Engineer: The target here is an AIG2-like family protein from Paracoccaceae, and the sequence used may be one domain of it. Target sequence: MHYFAYGNLMDIDLMQSSCPSARPVAVARLDGYELRFVKCTDTAHGGCTLIEDPAAVTWGVHYEMSEQDRAALDDSAGVKERRWALKPVVVKGLDGNDYQTVTYYIPDDRGPHKPTDSYVGPIYKGAEALNLPADYRNRLRTIIDEALATGA
The binder is a 71-residue minibinder. Starting sequence: SFGYSHLSSSEKLQLRTIIRFLKRLANGGPEEKAKAREQAPYMEEAATNFIKQIKKKKARYESGESSSDSD

Computed backbone of the complex, before any changes:
């Protein structure tokens, strides 16, 4: 089962603690999308989503995993409750391959969400450990700083 | 001694990415070589940063600090 992680599951240790079968295949980019923090349709929940922006790029990790682990990941994301939904995407791997894969997005954006420090920590850890492009890491810091200021 | 087994999952992925890049430059067909050449500025920076990271990790291992098992 394919999965593209652009949020906290870019932290490979965190991913594998939740999905033991998950194998990182490639560092990859998704063109035409930018990361945001928004509330789900159930406004007690929120996190990372993708917003269409032709000029934007979102970086992450393409994984392979078992059907069992993918089903557990869908459950934790609240796919049945439509907190997150699956989006088919094509990502460009640094290994030179294009991957037809899936990722999560929030289908019913209920406005800006302030993430917790424990939610954003793995995003920074993953981005640093994967050595993502410096300009992307700077943009990611700006996005996260703005989200942390939400409702201040 | 310090070696591959001391690398984290993310470091192993970075190393594999660099190796695949070099193989594509050396052995790829014309289209694959052209794609690899477009990535070259990024891959040079990535390889440089990876080498710095590994040198730091090796130095910690050789200094007798907490074993390289920590990553």
């Amino acid at each position: 089962m394919h999965y593209f992680a652009y949020g906290n599951l870019m932290d490979i240790d965190l991913m594998q603690s939740s999905c033991p079968s998950a194998r990182p295949v490639a560092v990859a980019r998704l063109d035409g999308y930018e990361l945001r923090f928004v509330k789900c349709t159930d406004t007690a929940h929120g996190g990372c989503t993708l917003i269409e922006d032709p000029a934007a790029v979102t970086w992450g990790v393409h994984y392979e995993m078992s059907e069992q682990d993918r089903a557990a990941l869908d459950d934790s994301a609240g796919v049945k409750e439509r907190r997150w939904a699956l989006k088919p995407v094509v990502v460009k791997g640094l290994d030179g391959n294009d991957y037809q894969t899936v990722t999560y997005y929030i289908p019913d954006d209920r406005g800006p969400h302030k993430p917790t420090d424990s939610y954003v920590g793995p995003i920074y850890k993953g981005a640093e450990a994967l050595n993502l492009p410096a300009d992307y890491r700077n943009r990611l810091r700006t996005i996260i700083d703005e989200a942390l200021a939400t409702g201040a | 001694s310090f070696g591959y087994s001391h690398l984290s999952s993310s470091e192993k992925l970075q190393l594999r990415t660099i190796i695949r890049f070099l193989k594509r430059l050396a052995n790829g067909g014309p289209e694959e070589k052209a794609k690899a050449r477009e990535q070259a500025p990024y891959m040079e920076e990535a390889a440089t940063n990876f080498i710095k990271q590994i040198k730091k990790k090796k130095a910690r291992y050789e200094s007798g600090e907490s074993s390289s098992d920590s990553d």
How does it sit, and what are the claims based on?

Analyst: Two binder helices lie against the target. On helix 1, S9 and L13 meet the target's hydrophobic I12, A26 and V27, while T17, R20 and R24 run along its L94 and D95. On helix 2, K35 forms a salt bridge with the target's D98, and Y42 packs on its L94 and P133. N49, further along, hydrogen-bonds to the target's N131. Structures and effects alike are computed, not measured: every effect reported here rests on an interface score from a structure prediction model.

Engineer: Begin with R20N/Q53R. R20 lies on helix 1 against the target's D95; Q53, late in helix 2, has no steady contact. What happens?

Analyst: The modelled interaction gets stronger, so this variant becomes the parent sequence. N20 still packs on the target's D95, and R53 gains no steady contact of its own. Elsewhere, the binder's R24 and Q39 pick up hydrogen bonds to the target backbone at D95 and L94, while K35 loses one at G96. These contacts don't show which substitution matters.

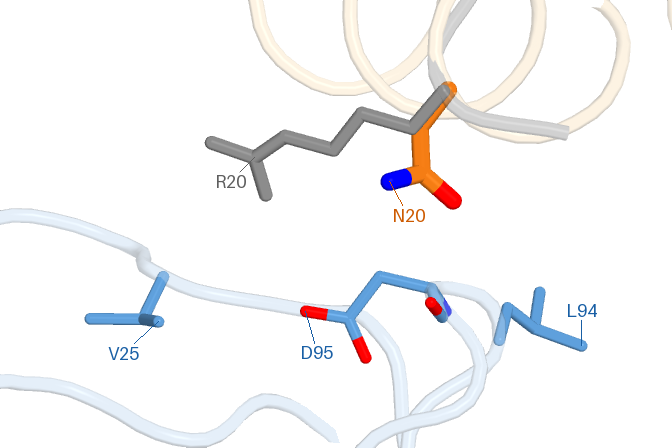
Close-up of R20N near target residues V25, L94 and D95, with the old side chain in gray, the new one in orange and the target in blue. Dashes in these pictures mark polar contacts in a single prediction; only those that persist from model to model count as bonds in the text.

Engineer: Next is T17I/Q39D. T17 packs on the target's L94, and Q39 hydrogen-bonds to that residue's backbone. Does a greasier residue at 17 with an acid at 39 help?

Analyst: It ranks far lower, and the parent sequence stays as it was. I17 moves its packing from the target's L94 to V27. D39 gains a salt bridge with the target's R29 but gives up the backbone hydrogen bond. S9 also loses I12, and L13 loses V27. Opposite charges suit each other at R29, yet that pairing apparently doesn't make up for the changes elsewhere.

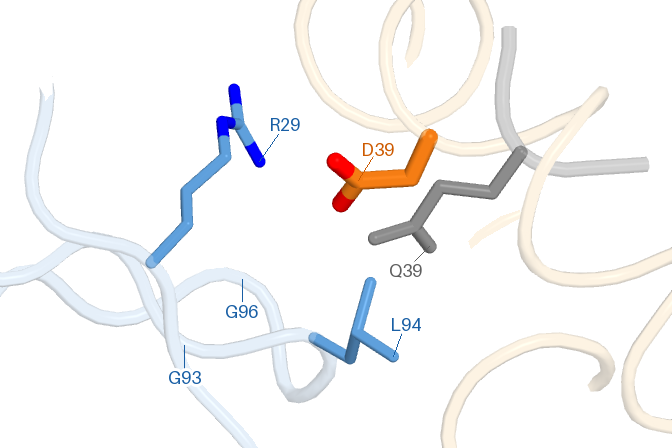
Close-up of Q39D with target residues R29, G93, L94 and G96.

Engineer: What about F21Y/Q39N? F21 has no steady target contact, and position 39 now gets a shorter amide.

Analyst: This variant ranks higher and is the new parent sequence. Y21 now packs on the target's D95. N39 hydrogen-bonds to the side chain of the target's R29 and to the backbone of G93, in place of the old bond at L94. A likely reason is that a small polar side chain suits this polar spot, though the two substitutions aren't separated.

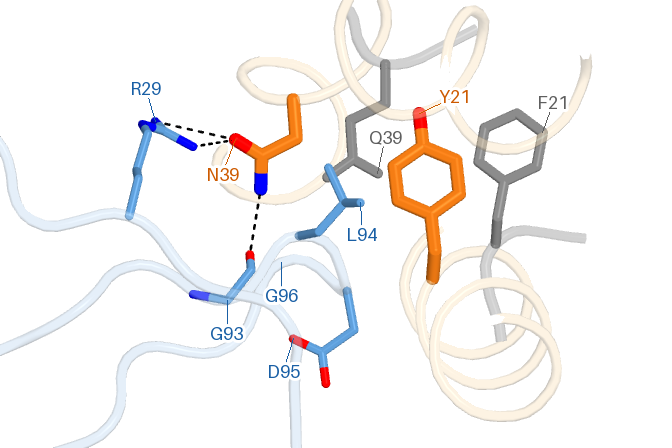
Close-up of Q39N and F21Y with target residues R29, G93, L94, D95 and G96.

Engineer: Now A36T/N49G, both on helix 2. A36 only grazes the target's G96, while N49 packs on N131.

Analyst: Predicted binding strengthens, and the pair is carried forward. T36 packs on the target's G96, whereas G49 all but lets go of N131. Meanwhile L13 gains contact with the target's I12 and V61. The better fit at 36 may contribute, and the contact given up at 49 seems affordable.

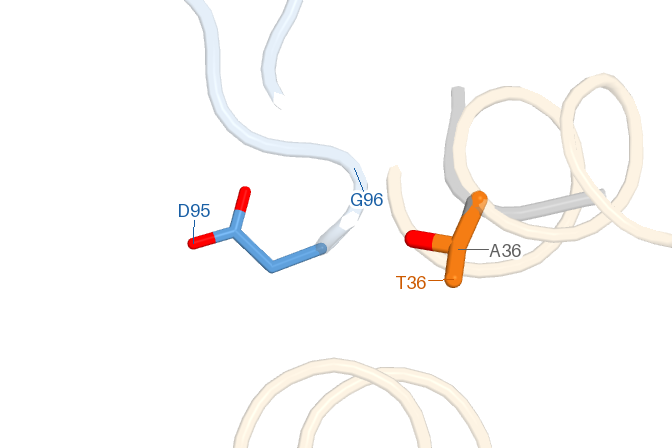
Close-up of A36T with target residues D95 and G96.

Engineer: Then R24V/Y42W. R24 hydrogen-bonds to the target backbone at G96 and packs on G96 and N97; Y42 packs on R29, W59 and P133. Can a small hydrophobic and a larger aromatic take over?

Analyst: No, the variant ranks far lower, and the parent sequence is kept. The model doesn't settle on a reliable placement for the binder, so there are no new contacts to compare. Valine cannot make the hydrogen bond that R24's side chain makes, but the contacts can't say which substitution does the damage.

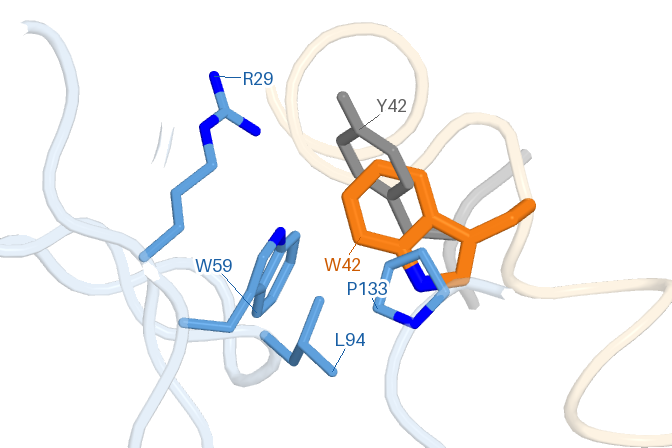
Close-up of Y42W with target residues R29, W59, L94 and P133.

Engineer: L13 packs on the target's I12, P24, V25, A26, V27 and V61. How does L13I/T36N do, with isoleucine there and asparagine at 36?

Analyst: Predicted binding weakens sharply, so the parent sequence stands. I13 keeps P24, V25 and A26 but loses I12, V27 and V61, and N36 has only a slight touch on G96. N20 and Y21 also lose the target's D95. Isoleucine is as greasy as leucine but differently shaped, which may be why it fills this pocket less well; the change at 36 could share the blame.

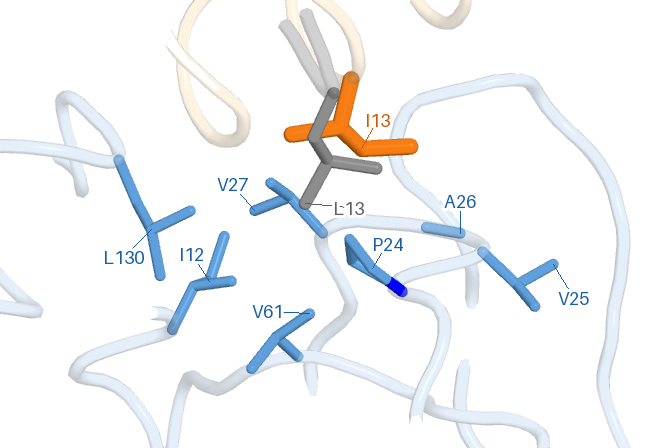
Close-up of L13I with target residues I12, P24, V25, A26, V27, V61 and L130.

Engineer: And L13P/Y21H, which puts proline in the middle of helix 1 and histidine where Y21 packs on D95?

Analyst: It ranks far lower and isn't kept. P13 retains only P24 of the target's hydrophobic patch, and H21 has no steady contact. S9 and S10 lose their packing as well. Proline generally disrupts helices, which probably hurts here, although H21 is changed at the same time.

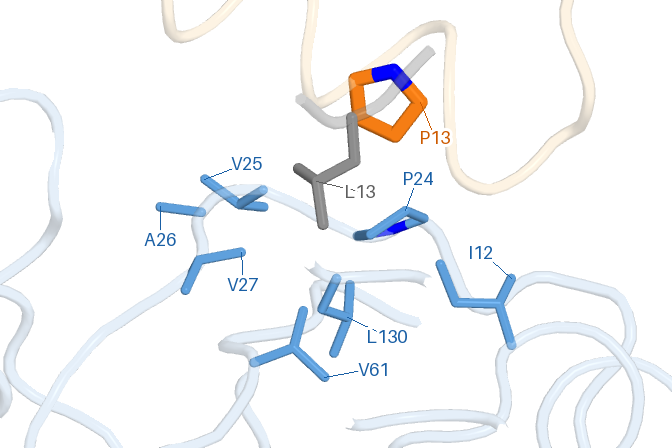
Close-up of L13P with target residues I12, P24, V25, A26, V27, V61 and L130.

Engineer: Try three substitutions together: Y21F/N39L/Y42V. In the parent sequence, N39 hydrogen-bonds to the target's R29 and to the backbone of G93 and L94.

Analyst: The modelled interaction gets weaker, and the parent sequence remains. F21 still packs on the target's D95. L39 keeps its packing on L94 but loses every hydrogen bond, while V42 holds W59, adds L94 and drops R29 and P133. The lost polarity at 39 and the smaller side chain at 42 are both plausible causes, not separable here.

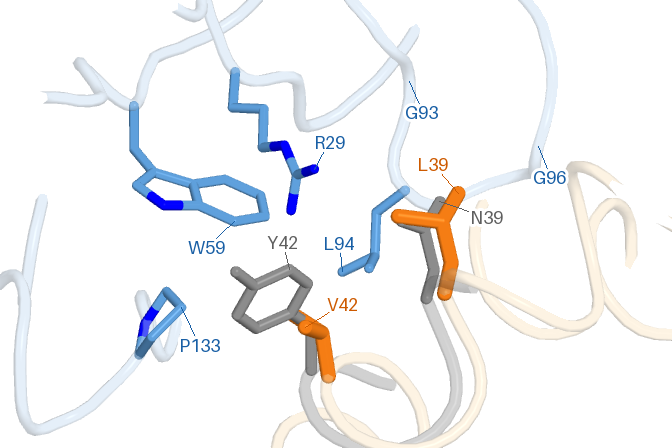
Close-up of N39L and Y42V with target residues R29, W59, G93, L94, G96 and P133.

Engineer: R24K/A46T looks gentler. Lysine keeps the positive charge at 24, and A46 only grazes the target's L94 and N131.

Analyst: Even so, it ranks far lower and is set aside. K24 hydrogen-bonds to the target's N97 but loses the backbone bond and packing at G96. T46 touches its neighbors as lightly as alanine does. The whole binder shifts, and L13 loses I12 and V61. Charge alone evidently doesn't preserve this arrangement, but what causes the shift is unclear.

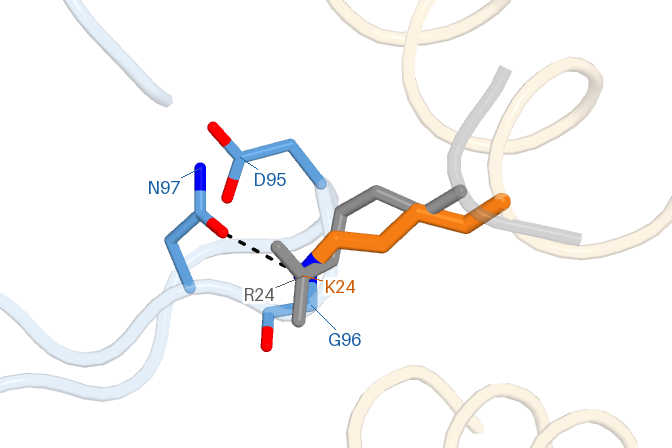
Close-up of R24K with target residues D95, G96 and N97.

Engineer: What does N39Q/G49A do? It restores the longer amide at 39 and adds a methyl group at 49.

Analyst: Predicted binding weakens by a wide margin, leaving the parent sequence in place. Q39 keeps a hydrogen bond to the target backbone at L94 but loses R29 and the backbone of G93. A49 still has only slight contact with N131. L13 also loses I12, P24 and V25. The extra length at 39 may fit less well, with the effect of G49A unresolved.

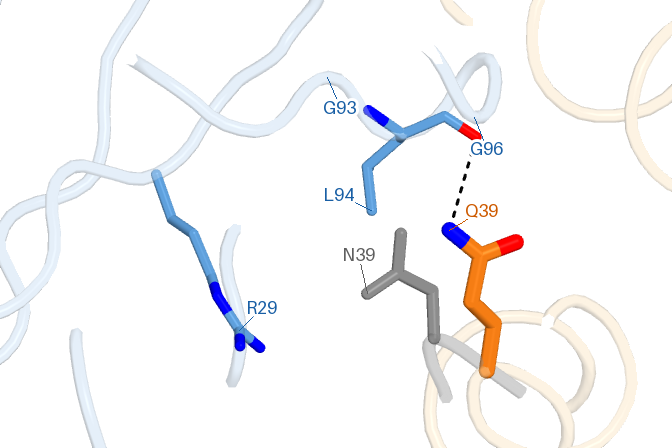
Close-up of N39Q with target residues R29, G93, L94 and G96.

Engineer: Aromatics next: N39F/E45W. E45 packs on the target's P133 and hydrogen-bonds to the backbone of A134.

Analyst: This variant ranks lower, so the parent sequence carries on. F39 packs broadly, on the target's R29, W59, K92 and L94, but makes none of asparagine's hydrogen bonds. W45 trades its old contacts for backbone hydrogen bonds at N131 and L132 plus packing on A134. L13 loses I12 and V61. More surface contact at 39 may not pay for the lost polar ones.

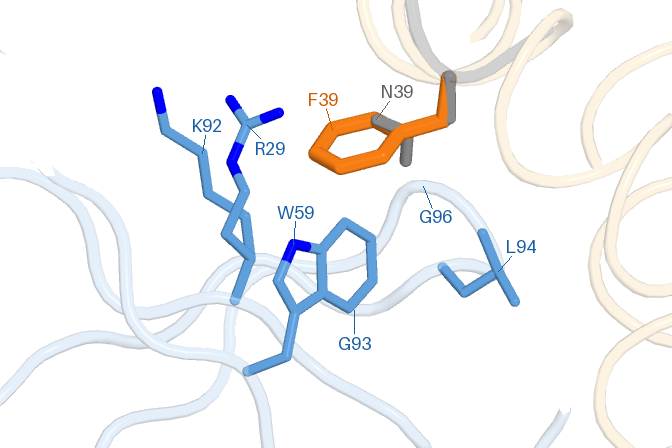
Close-up of N39F with target residues R29, W59, K92, G93, L94 and G96.

Engineer: Would tyrosine, with its hydroxyl, do better at 39? The variant is R24L/N39Y.

Analyst: It ranks far lower and isn't adopted. Y39 packs on the target's R29 and K92 without recovering asparagine's hydrogen bonds. L24 still packs on G96 but cannot hydrogen-bond to its backbone through its side chain. E38 gains a salt bridge with the target's R29, which doesn't rescue the design. Polar contacts are lost at both positions, a likely part of the problem.

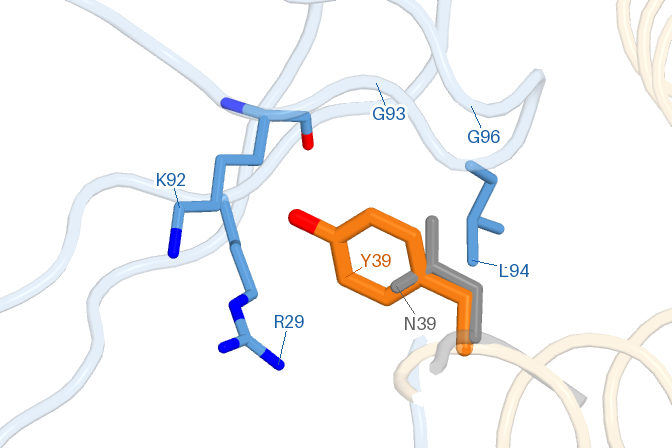
Close-up of N39Y with target residues R29, K92, G93, L94 and G96.

Engineer: Consider R16L/R24N/E32Q. R16 hydrogen-bonds to the target backbone at P24, R24 to that at G96, and E32 has no steady contact.

Analyst: The modelled interaction gets stronger, and this becomes the parent sequence. L16 gives up its hydrogen bond and only skims P24 and V25. N24 hydrogen-bonds to the target's N97 and to the backbone of D95, and Q32 bonds to the backbone of G96. T36 loses its firm packing there. The two neutral amides may suit this polar stretch, but the gain belongs to the trio.

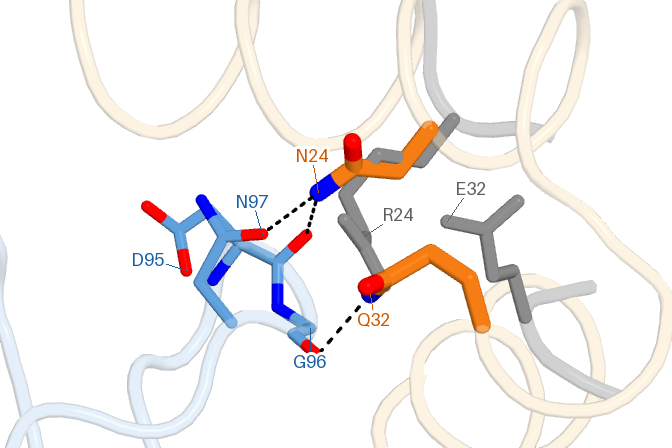
Close-up of R24N and E32Q with target residues D95, G96 and N97.

Engineer: How about N20E/Y21L/E38L? N20 and Y21 both pack on the target's D95, and E38 has a salt bridge with R29.

Analyst: Predicted binding weakens strongly, and the parent sequence is retained. E20 still packs on D95 and gains a hydrogen bond to N97; L21 also stays on D95. L38 has no steady contact, so the salt bridge is gone. An acid beside the target's acidic D95 and a lost charge pair at R29 are both unfavorable in principle, but their shares can't be divided.

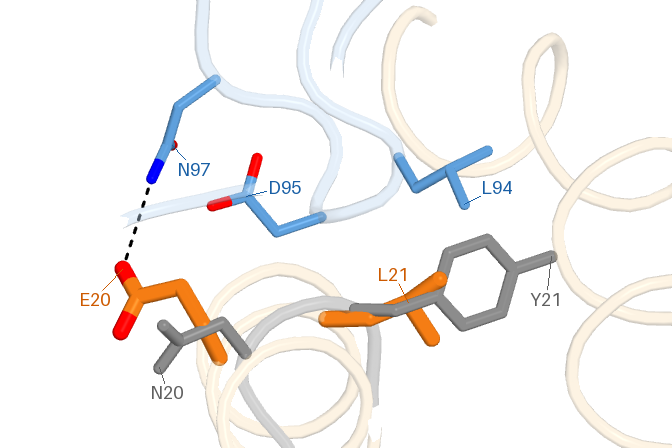
Close-up of N20E and Y21L with target residues L94, D95 and N97.

Engineer: And a greasier set, Q14L/T17L/K35F? Q14 hydrogen-bonds to the target's N131 and to the backbone of L130, while K35 pairs with D98.

Analyst: It ranks lower and goes no further. L14 packs on L130 and N131 without the hydrogen bonds. L17 gains the target's A26 and V27, yet F35 loses the salt bridge and only skims G96. L13 also lets go of I12 and V61. The added hydrophobic contact probably doesn't repay the lost polar ones.

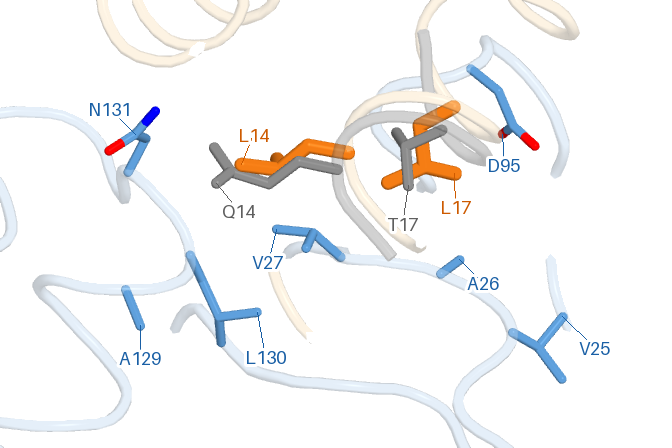
Close-up of T17L and Q14L with target residues V25, A26, V27, D95, A129, L130 and N131.

Engineer: Last, T36F/A46S: a large aromatic at 36, where threonine lightly touches D95 and G96, and a small polar residue at 46.

Analyst: The modelled interaction gets weaker, and the parent sequence holds. F36 packs on the target's G96, and S46 touches its surroundings only lightly. However, N39 loses its backbone hydrogen bonds at G93 and L94, and Q32 loses its own at G96. Phenylalanine's bulk may disturb these neighbors, though A46S isn't excluded.

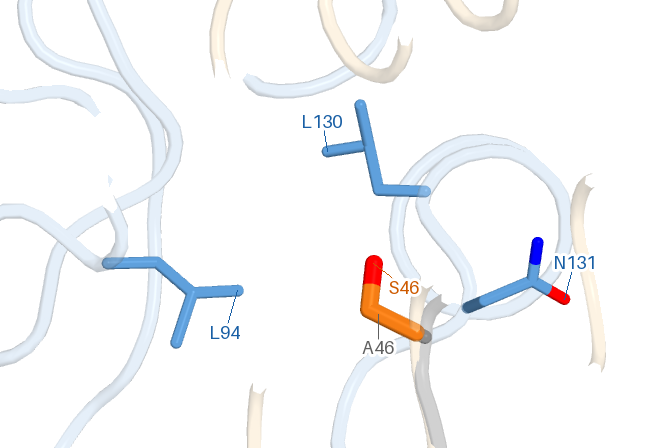
Close-up of A46S with target residues L94, L130 and N131.

Engineer: So which sequence ends up best, and what holds it in place?

Analyst: The best is the variant that brings in R16L/R24N/E32Q on top of the earlier kept substitutions, and it ranks far higher than the start. The final sequence: SFGYSHLSSSEKLQLLTIINYLKNLANGGPEQKAKTRENAPYMEEAATGFIKRIKKKKARYESGESSSDSD
Its modelled interface is confident. L13 sits in the target's hydrophobic patch, Y42 packs on R29, W59, L94 and P133, and N39 hydrogen-bonds to R29 and the backbone of G93 and L94. R53 now reaches N131 and the backbone of E128 and A129.

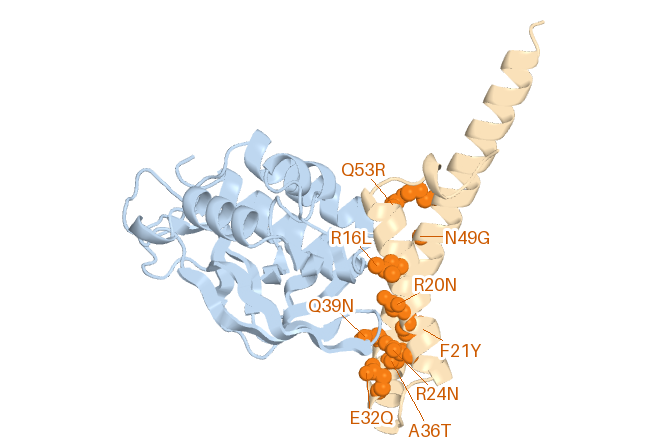
The whole final complex, with the target in pale blue, the binder in pale orange and the side chains that differ from the start as orange spheres.

Engineer: What, then, does this target want from a binder?

Analyst: The predictions favor leucine at 13, against the target's I12, V27 and V61; isoleucine and proline both rank far lower, each alongside another substitution. At 39 they favor asparagine, facing R29 and the G93–L94 backbone. Aspartate, glutamine, leucine, phenylalanine and tyrosine all appear in lower-ranking variants, never alone. Tyrosine looks best kept at 42, since tryptophan and valine both come with losses.

Near the target's D95 to N97, the favored choices are asparagine at 20 and 24, tyrosine at 21 and glutamine at 32. Keeping K35 opposite D98 and E38 opposite R29 preserves matched charges, and Q14 keeps its hydrogen bonds near L130. Threonine is the safer choice at 17 and 36.

What to avoid is swapping these polar contacts for grease, putting an acid beside D95, or placing proline within helix 1. Because every variant combines substitutions, these remain leanings about positions, not proven single effects.